A leucine on the target's first helix sits in the midst of the binding site, with a proline and a histidine a turn before it and charged side chains farther along. The target is a Roadblock/LAMTOR2 domain-containing protein from Comamonadaceae, possibly just one domain of it, and the binder is an antibody Fv. All structures here are computed, and the effect of each swap is inferred from prediction rather than measured.

Target sequence: MNLSPHLTLLAEKTLETLMEQVRGAVSAVLSTADGFDVASRADDAAQGARLAAMASSIAAICTVIGEESQIGEHHSIAIESKTGYVVMVHVTHPANPLILNLVADKTAVLAQMIYFAKQTASQLSEAWA

Starting antibody: VH: QVQLKESGPGLVAPSQSLSITCTVSGFSLTSYDVHWVRQPPGKGLEWLGVIWSDGVIYYNSALMSRLSINRDNSKSQVFLKLNSLQTDDTAIYYCARGDHESPYYFHYWGQGTLVTVSA VL: DIQMTQSPASLSASVGETVTITCRASENVSYRLAWYQHKQGKSPQLLVYNAKSLAEGVPSRFSGSGSGTQFSLKINSLQPEDFGSYYCQHVFALSFTFGGGTKLEIK

Predicted complex (target, then binder):
Amino acid sequence: MNLSPHLTLLAEKTLETLMEQVRGAVSAVLSTADGFDVASRADDAAQGARLAAMASSIAAICTVIGEESQIGEHHSIAIESKTGYVVMVHVTHPANPLILNLVADKTAVLAQMIYFAKQTASQLSEAWA
Amino acid sequence: QVQLKESGPGLVAPSQSLSITCTVSGFSLTSYDVHWVRQPPGKGLEWLGVIWSDGVIYYNSALMSRLSINRDNSKSQVFLKLNSLQTDDTAIYYCARGDHESPYYFHYWGQGTLVTVSA
Amino acid sequence: DIQMTQSPASLSASVGETVTITCRASENVSYRLAWYQHKQGKSPQLLVYNAKSLAEGVPSRFSGSGSGTQFSLKINSLQPEDFGSYYCQHVFALSFTFGGGTKLEIK
């Protein structure tokens, strides 16, 4: 469930690099599928934990939708709202599948958010392989 | 019950090496990370490095060419070695440990040991 | 490297006053910031971690705030035992850099 402390700090550096690549980035959280934050760049630790729990619930619902619709496992989840975007992508980990959640304001380009989030997910997966 | 205690040489000549031992009790070195911090007289705190519970070691980049950290888990000891000493390496040297819930922050400190680098 | 600019470098205050010490990071460190108290002849003591969480045993007159690049430590109703030096420290990218310190003196 948990990364070692030094891997957590390395993951948080990787999340910051993602946020620098994405205009208007607000937060980035890496979490377990059962809703626990592993690493976060957020306003505070409590927000990181709340975002992790919400990402878990959304990913679970999207999995069910993919099964019911027979379109398979989702590659990414994107939410476009009035003032911003949320992107979630899977991250492979040997012990536990993870979810990368990225939030940005309306100055972001959604396609770039998805691209950089997937690139970051790959980098993270390779770092602990 | 958690305790850390530094033991060092007191006085060391320039160009030689400094060796300090941090002896811990009340916890296992394989379960907690140990950090080294120093404070030169009249100056602020300086982080030197860490040995993580899994044995990975990271150093302050400014000192990494002269600094090594090792441990002996069976003796509950962490070792700091600083080579090529200069007089500005005079400082109180501390070892410190985090907590399970917040391992990056130094909840426990040793008493510190003064090392003077003087001709 | 992330630089930590701590201000003021020195501060004089009376018992019962409220003081605020600030710390600015050169890069966004999120909430990964701690505050330590260090009195001469003693070991440093953790006061606040993750920017806002009080360490065990720390009086509630201490409070931390901030996120990103701007952080503050507030001490309400100073007590005689609060005089000493205070340091912020970030924990980001395996860098554990301390700020330059603030000396809090009685007067």

Numbering runs sequentially along each chain, without an antibody numbering scheme. The leucine is target L9, on a helix that also carries P5, H6, E12, K13 and E16. The heavy chain covers the beginning of this helix. The light chain continues along it and reaches a second patch, from target S40 to A45. Each mutant is compared with the baseline, the best design so far.

## Mutant 1: heavy-chain 58 and light-chain 94

The swaps are Y to R at heavy-chain position 58 and L to G at light-chain position 94. The mutant comes out far behind in the prediction. In the baseline, light-chain L94 in CDR-L3 rests against target H6, L9 and L10, while heavy-chain Y58 in CDR-H2 only grazes H6 and L10. The mutant has no reliable modelled placement, so its contacts cannot be read. Glycine removes a hydrophobic side chain and arginine brings a charge near a partly nonpolar surface; either could be responsible.

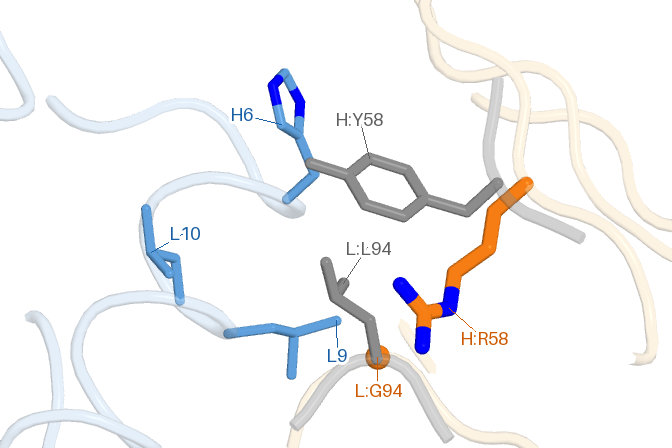
Light-chain L to G at position 94 and heavy-chain Y to R at position 58, with old side chains in gray, new ones in orange, and target H6, L9 and L10 in blue. Throughout, dashed lines are the polar contacts of just the one model drawn; only those that persist from model to model count as bonds in the text.

## Mutant 2: light-chain 91

With V to A at light-chain position 91, the design falls behind in the prediction. The CDR-L3 valine leans on target L9, which alanine hardly reaches. Light-chain F92 also loses target K13, and light-chain framework residue S67 lets go of target D43. Some heavy-chain contacts appear, but they seem not to repay the thinner cover over L9.

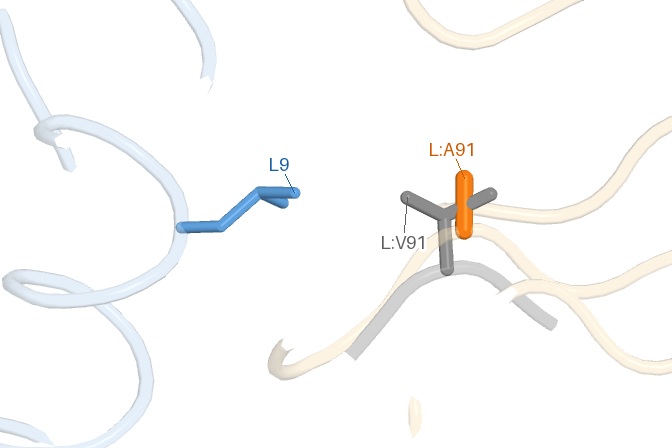
Light-chain V to A at position 91, beside target L9.

## Mutant 3: light-chain 29 and 94

V to I at light-chain position 29 comes with L to I at light-chain position 94, and the pair trails the baseline. Position 29, in CDR-L1, stays at the fringe of target R41, and I94 meets target H6, L9 and L10 just as leucine does. Light-chain S67 loses its hydrogen bond to the target D43 backbone, but the contacts offer no clear explanation.

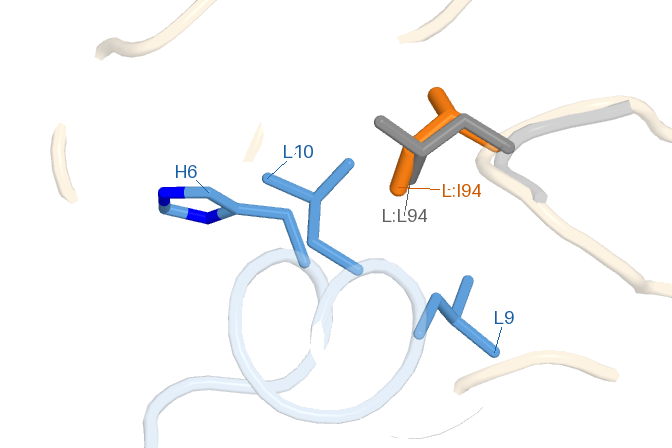
Light-chain L to I at position 94, with target H6, L9 and L10.

## Mutant 4: light-chain 93

Swapping A to P at light-chain position 93 puts the design behind. Proline keeps alanine's contact with target K13 and adds L9. However, light-chain L94 leaves target H6, and hydrogen bonds from light-chain N28 to target R41 and from S67 to target D43 disappear. Proline restricts the backbone, so it may bend CDR-L3 in a way that unsettles its neighbours.

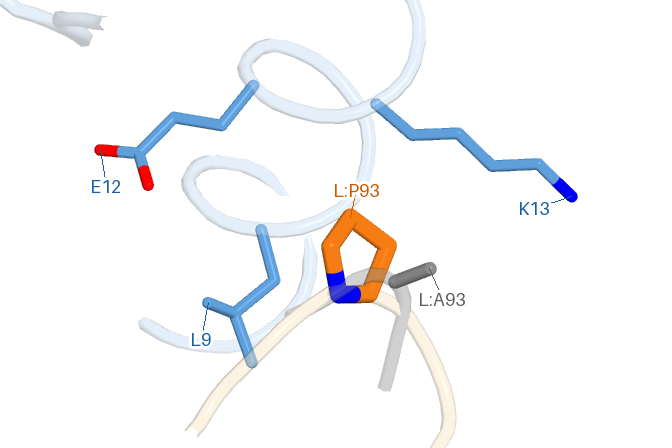
Light-chain A to P at position 93, with target L9, E12 and K13.

## Mutant 5: heavy-chain 54

D to E at heavy-chain position 54 comes out ahead in the prediction. The CDR-H2 aspartate hydrogen-bonds to target H6; glutamate keeps that bond and also lies against the histidine. Heavy-chain Y58 now bonds to and rests on H6 too, while light-chain L94 withdraws from it. The extra methylene plausibly lets the same acidic group fit this end of the helix better. E54 enters the baseline.

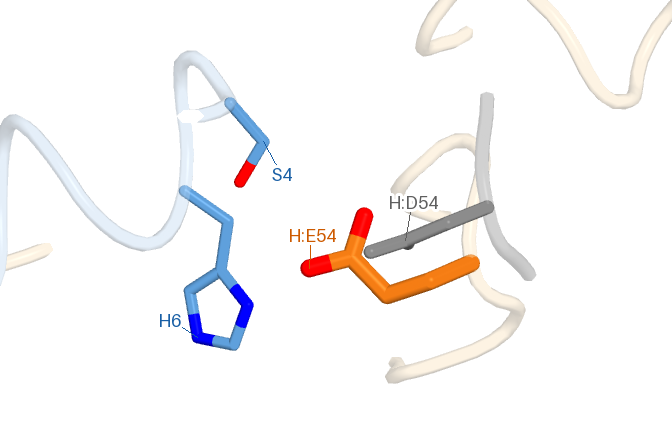
Heavy-chain D to E at position 54, near target S4 and H6.

## Mutant 6: light-chain 92

Next is F to L at light-chain position 92, which ends up behind. The CDR-L3 phenylalanine spans target K13, E16 and R41, whereas leucine merely brushes the last two. Light-chain E27 also comes near the like-charged target E16. Long charged side chains have nonpolar stems, and a broad ring probably covers them better than leucine can.

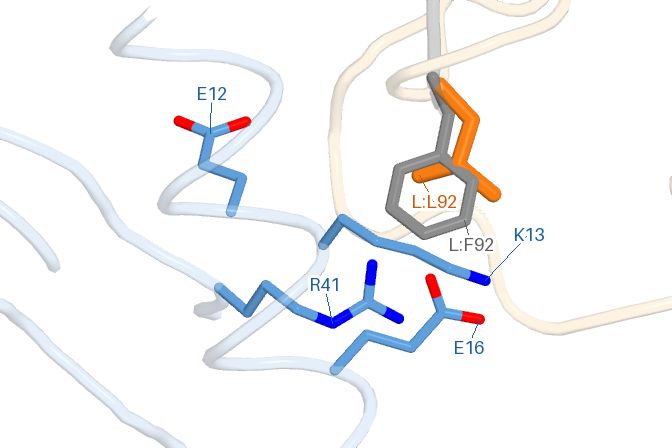
Light-chain F to L at position 92, among target E12, K13, E16 and R41.

## Mutant 7: heavy-chain 58 and light-chain 91

This mutant combines Y to D at heavy-chain position 58 with V to A at light-chain position 91, and the prediction places it behind. Aspartate gives up tyrosine's hydrogen bond and close fit to target H6. Position 91 only skims target L9 with either side chain, and light-chain S67 loses its bond to target D43. Since A91 already fell behind alone, the loss need not come from the aspartate.

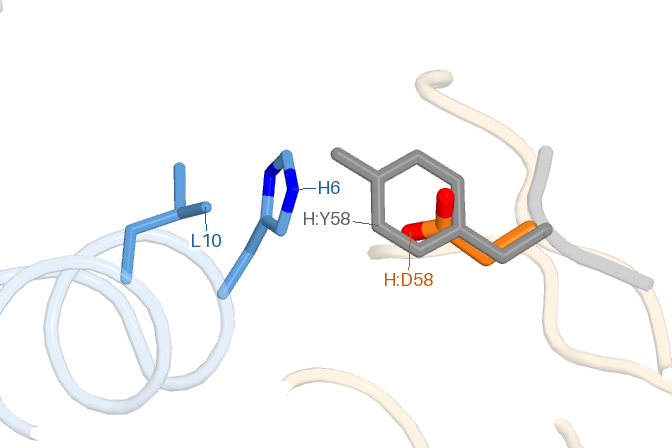
Heavy-chain Y to D at position 58, with target H6 and L10.

## Mutant 8: heavy-chain 57 and 104

I to L at heavy-chain position 57 and Y to L at heavy-chain position 104 together move the design ahead. Neither residue at 57 has a lasting target contact. In CDR-H3, Y104 lies across target P5, T8 and L9 and hydrogen-bonds to T8; leucine keeps just P5 and L9. Meanwhile heavy-chain D33 reaches P5, and heavy-chain E54 bonds to target S4. A smaller nonpolar side chain may let the heavy chain settle around the helix tip, though neither swap is tested alone. Both are carried forward.

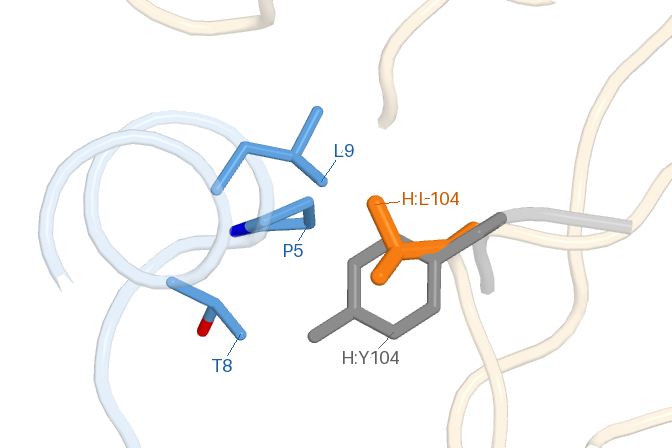
Heavy-chain Y to L at position 104, facing target P5, T8 and L9.

## Mutant 9: heavy-chain 58

On its own, Y to D at heavy-chain position 58 comes out ahead. Tyrosine's hydrogen bond and snug contact with target H6 give way to a glancing touch, so the contacts do not explain the gain. The result suggests that A91 held back mutant 7, although the baseline has changed since then. D58 is kept.

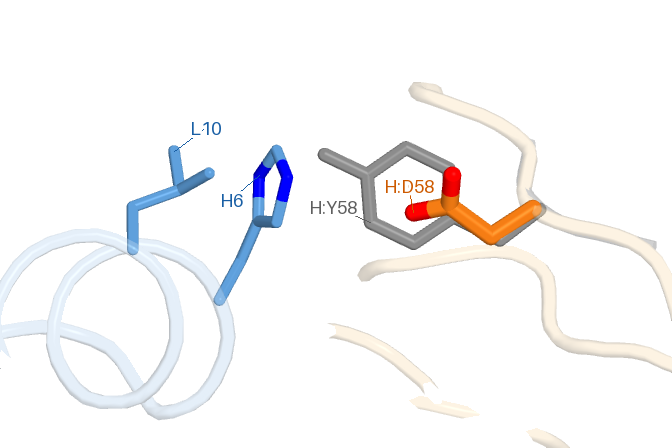
Heavy-chain Y to D at position 58, shown with target H6 and L10.

## Mutant 10: heavy-chain 104 and light-chain 31

Pairing L to T at heavy-chain position 104 with Y to R at light-chain position 31 leaves the design far behind. Threonine retains target L9 but loses P5. Light-chain Y31, in CDR-L1, hydrogen-bonds to target S40 and lies over D44 and A45; arginine finds no stable partner, despite the acidic residues in that patch. Light-chain N28 and S30 lose hydrogen bonds to target R41 and A42 as well. Both patches are disturbed, so the blame cannot be divided.

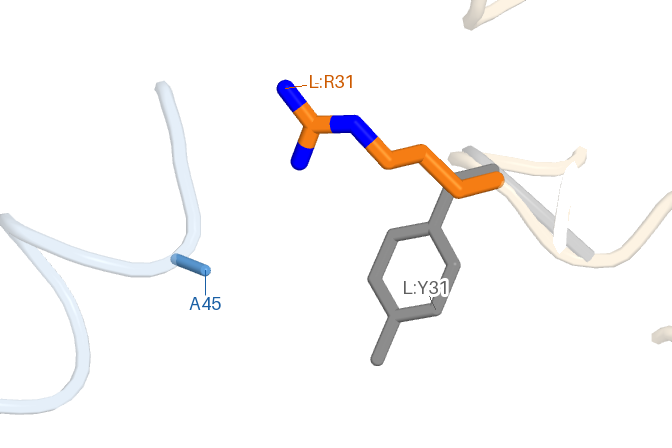
Light-chain Y to R at position 31, near target A45, with the old binder laid onto the new pose.

## Mutant 11: light-chain 96

F to Y at light-chain position 96 finishes about level with the baseline. Either ring at this CDR-L3 position sits against target L9. Heavy-chain L104 gains target T8 while heavy-chain P103 loses P5. The added hydroxyl appears tolerated but unhelpful, and F96 stays.

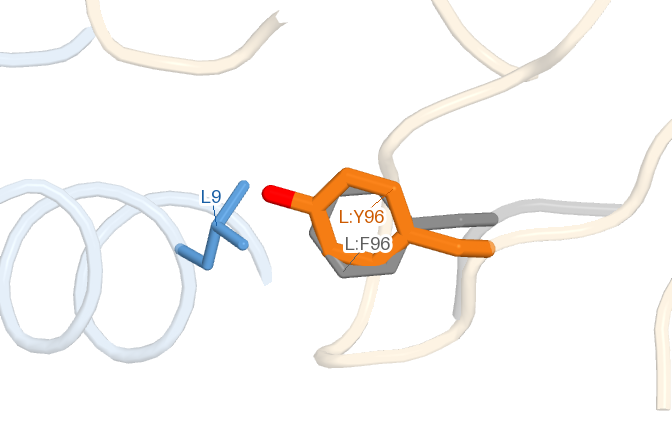
Light-chain F to Y at position 96, next to target L9.

## Mutant 12: light-chain 29

The prediction is essentially unchanged by V to L at light-chain position 29. Both side chains only graze target R41. Light-chain V91 closes on target L9, and S67 loses its bond to target D43, which suggests that this bond alone is not decisive. The baseline keeps valine.

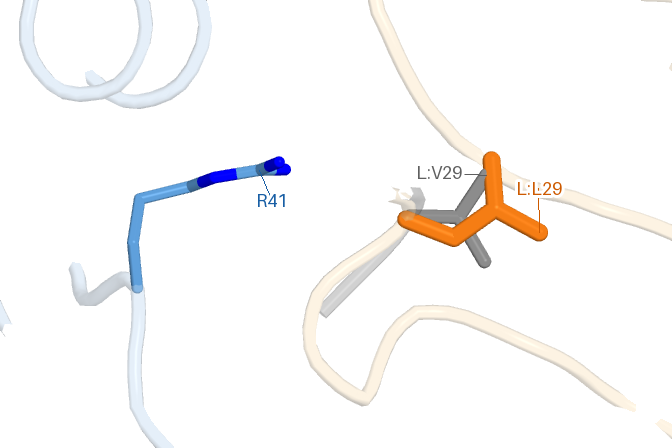
Light-chain V to L at position 29, near target R41.

## Mutant 13: heavy-chain 33 and light-chain 92

With D to Y at heavy-chain position 33 and F to L at light-chain position 92, the mutant drops far behind. Tyrosine in CDR-H1 touches target P5 as aspartate does, but heavy-chain P103 loses P5 and E54 switches from target S4 to H6. Light-chain L92 again fails to cover target K13, E16 and R41, and N28 loses a hydrogen bond to R41. The deficit exceeds that of L92 alone on an earlier baseline, so the bulky tyrosine may add to it.

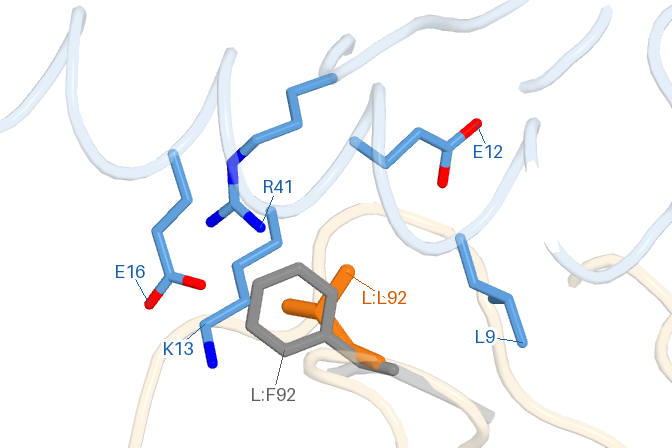
Light-chain F to L at position 92, with target L9, E12, K13, E16 and R41.

## Mutant 14: light-chain 31

Y to I at light-chain position 31 comes out far behind in the prediction. Isoleucine replaces none of tyrosine's contacts with target S40, D44 and A45. The antibody shifts, and light-chain N28 and S30 loosen their hold on target R41. Since arginine also makes no lasting contact here, a flat ring tipped with a hydroxyl seems to be what anchors CDR-L1.

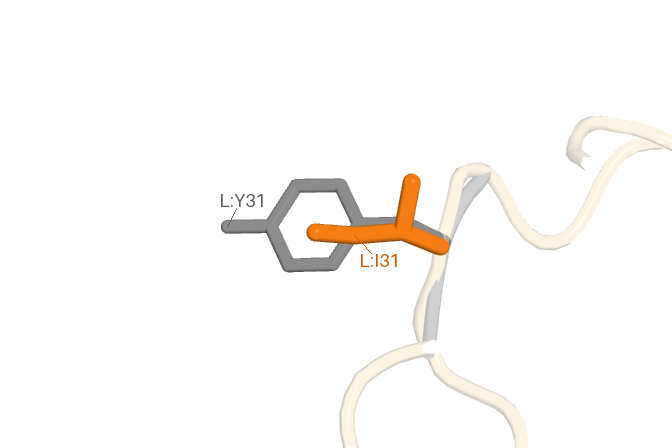
Light-chain Y to I at position 31, with the old binder laid onto the new pose and no target residue close enough to draw.

## The resulting design

The best design overall is mutant 9, carrying heavy-chain E54, L57, D58 and L104 with the original light chain. It comes out far ahead of the start in the prediction, and its interface is modelled with confidence.

Final antibody: VH: QVQLKESGPGLVAPSQSLSITCTVSGFSLTSYDVHWVRQPPGKGLEWLGVIWSEGVLDYNSALMSRLSINRDNSKSQVFLKLNSLQTDDTAIYYCARGDHESPLYFHYWGQGTLVTVSA VL: DIQMTQSPASLSASVGETVTITCRASENVSYRLAWYQHKQGKSPQLLVYNAKSLAEGVPSRFSGSGSGTQFSLKINSLQPEDFGSYYCQHVFALSFTFGGGTKLEIK

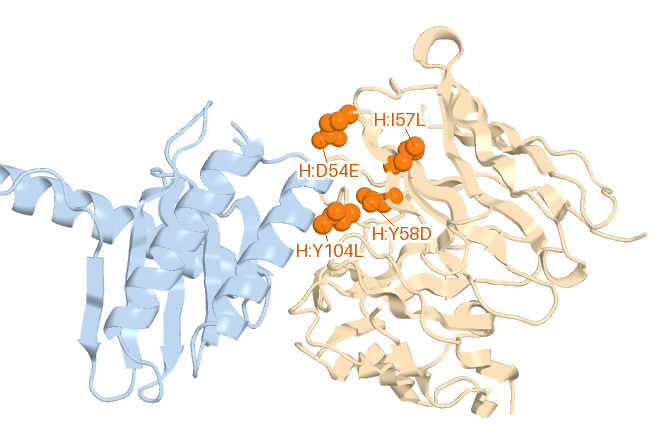
The whole final complex, with the target in pale blue, the binder in pale orange and side chains that differ from the start as orange spheres.

## What this target wants

The predictions favor nonpolar cover over target P5, L9 and L10, supplied by heavy-chain W52, P103 and L104 and light-chain L94 and F96. Near target S4 and H6, they prefer glutamate to aspartate at heavy-chain 54, and aspartate to tyrosine at 58 in the final setting.

On the light chain, they favor tyrosine at 31 for target S40, D44 and A45, and phenylalanine at 92 across target K13, E16 and R41. Around these rings, the model retains hydrogen bonds from light-chain N28 and S30 and salt bridges from light-chain R32 to target E12 and K52 to target D44.

The swaps to avoid, by these predictions, are those that remove either ring, shrink light-chain V91 or put proline at light-chain 93. Replacing light-chain L94 and enlarging heavy-chain D33 are also suspect, though they are tested only alongside other swaps.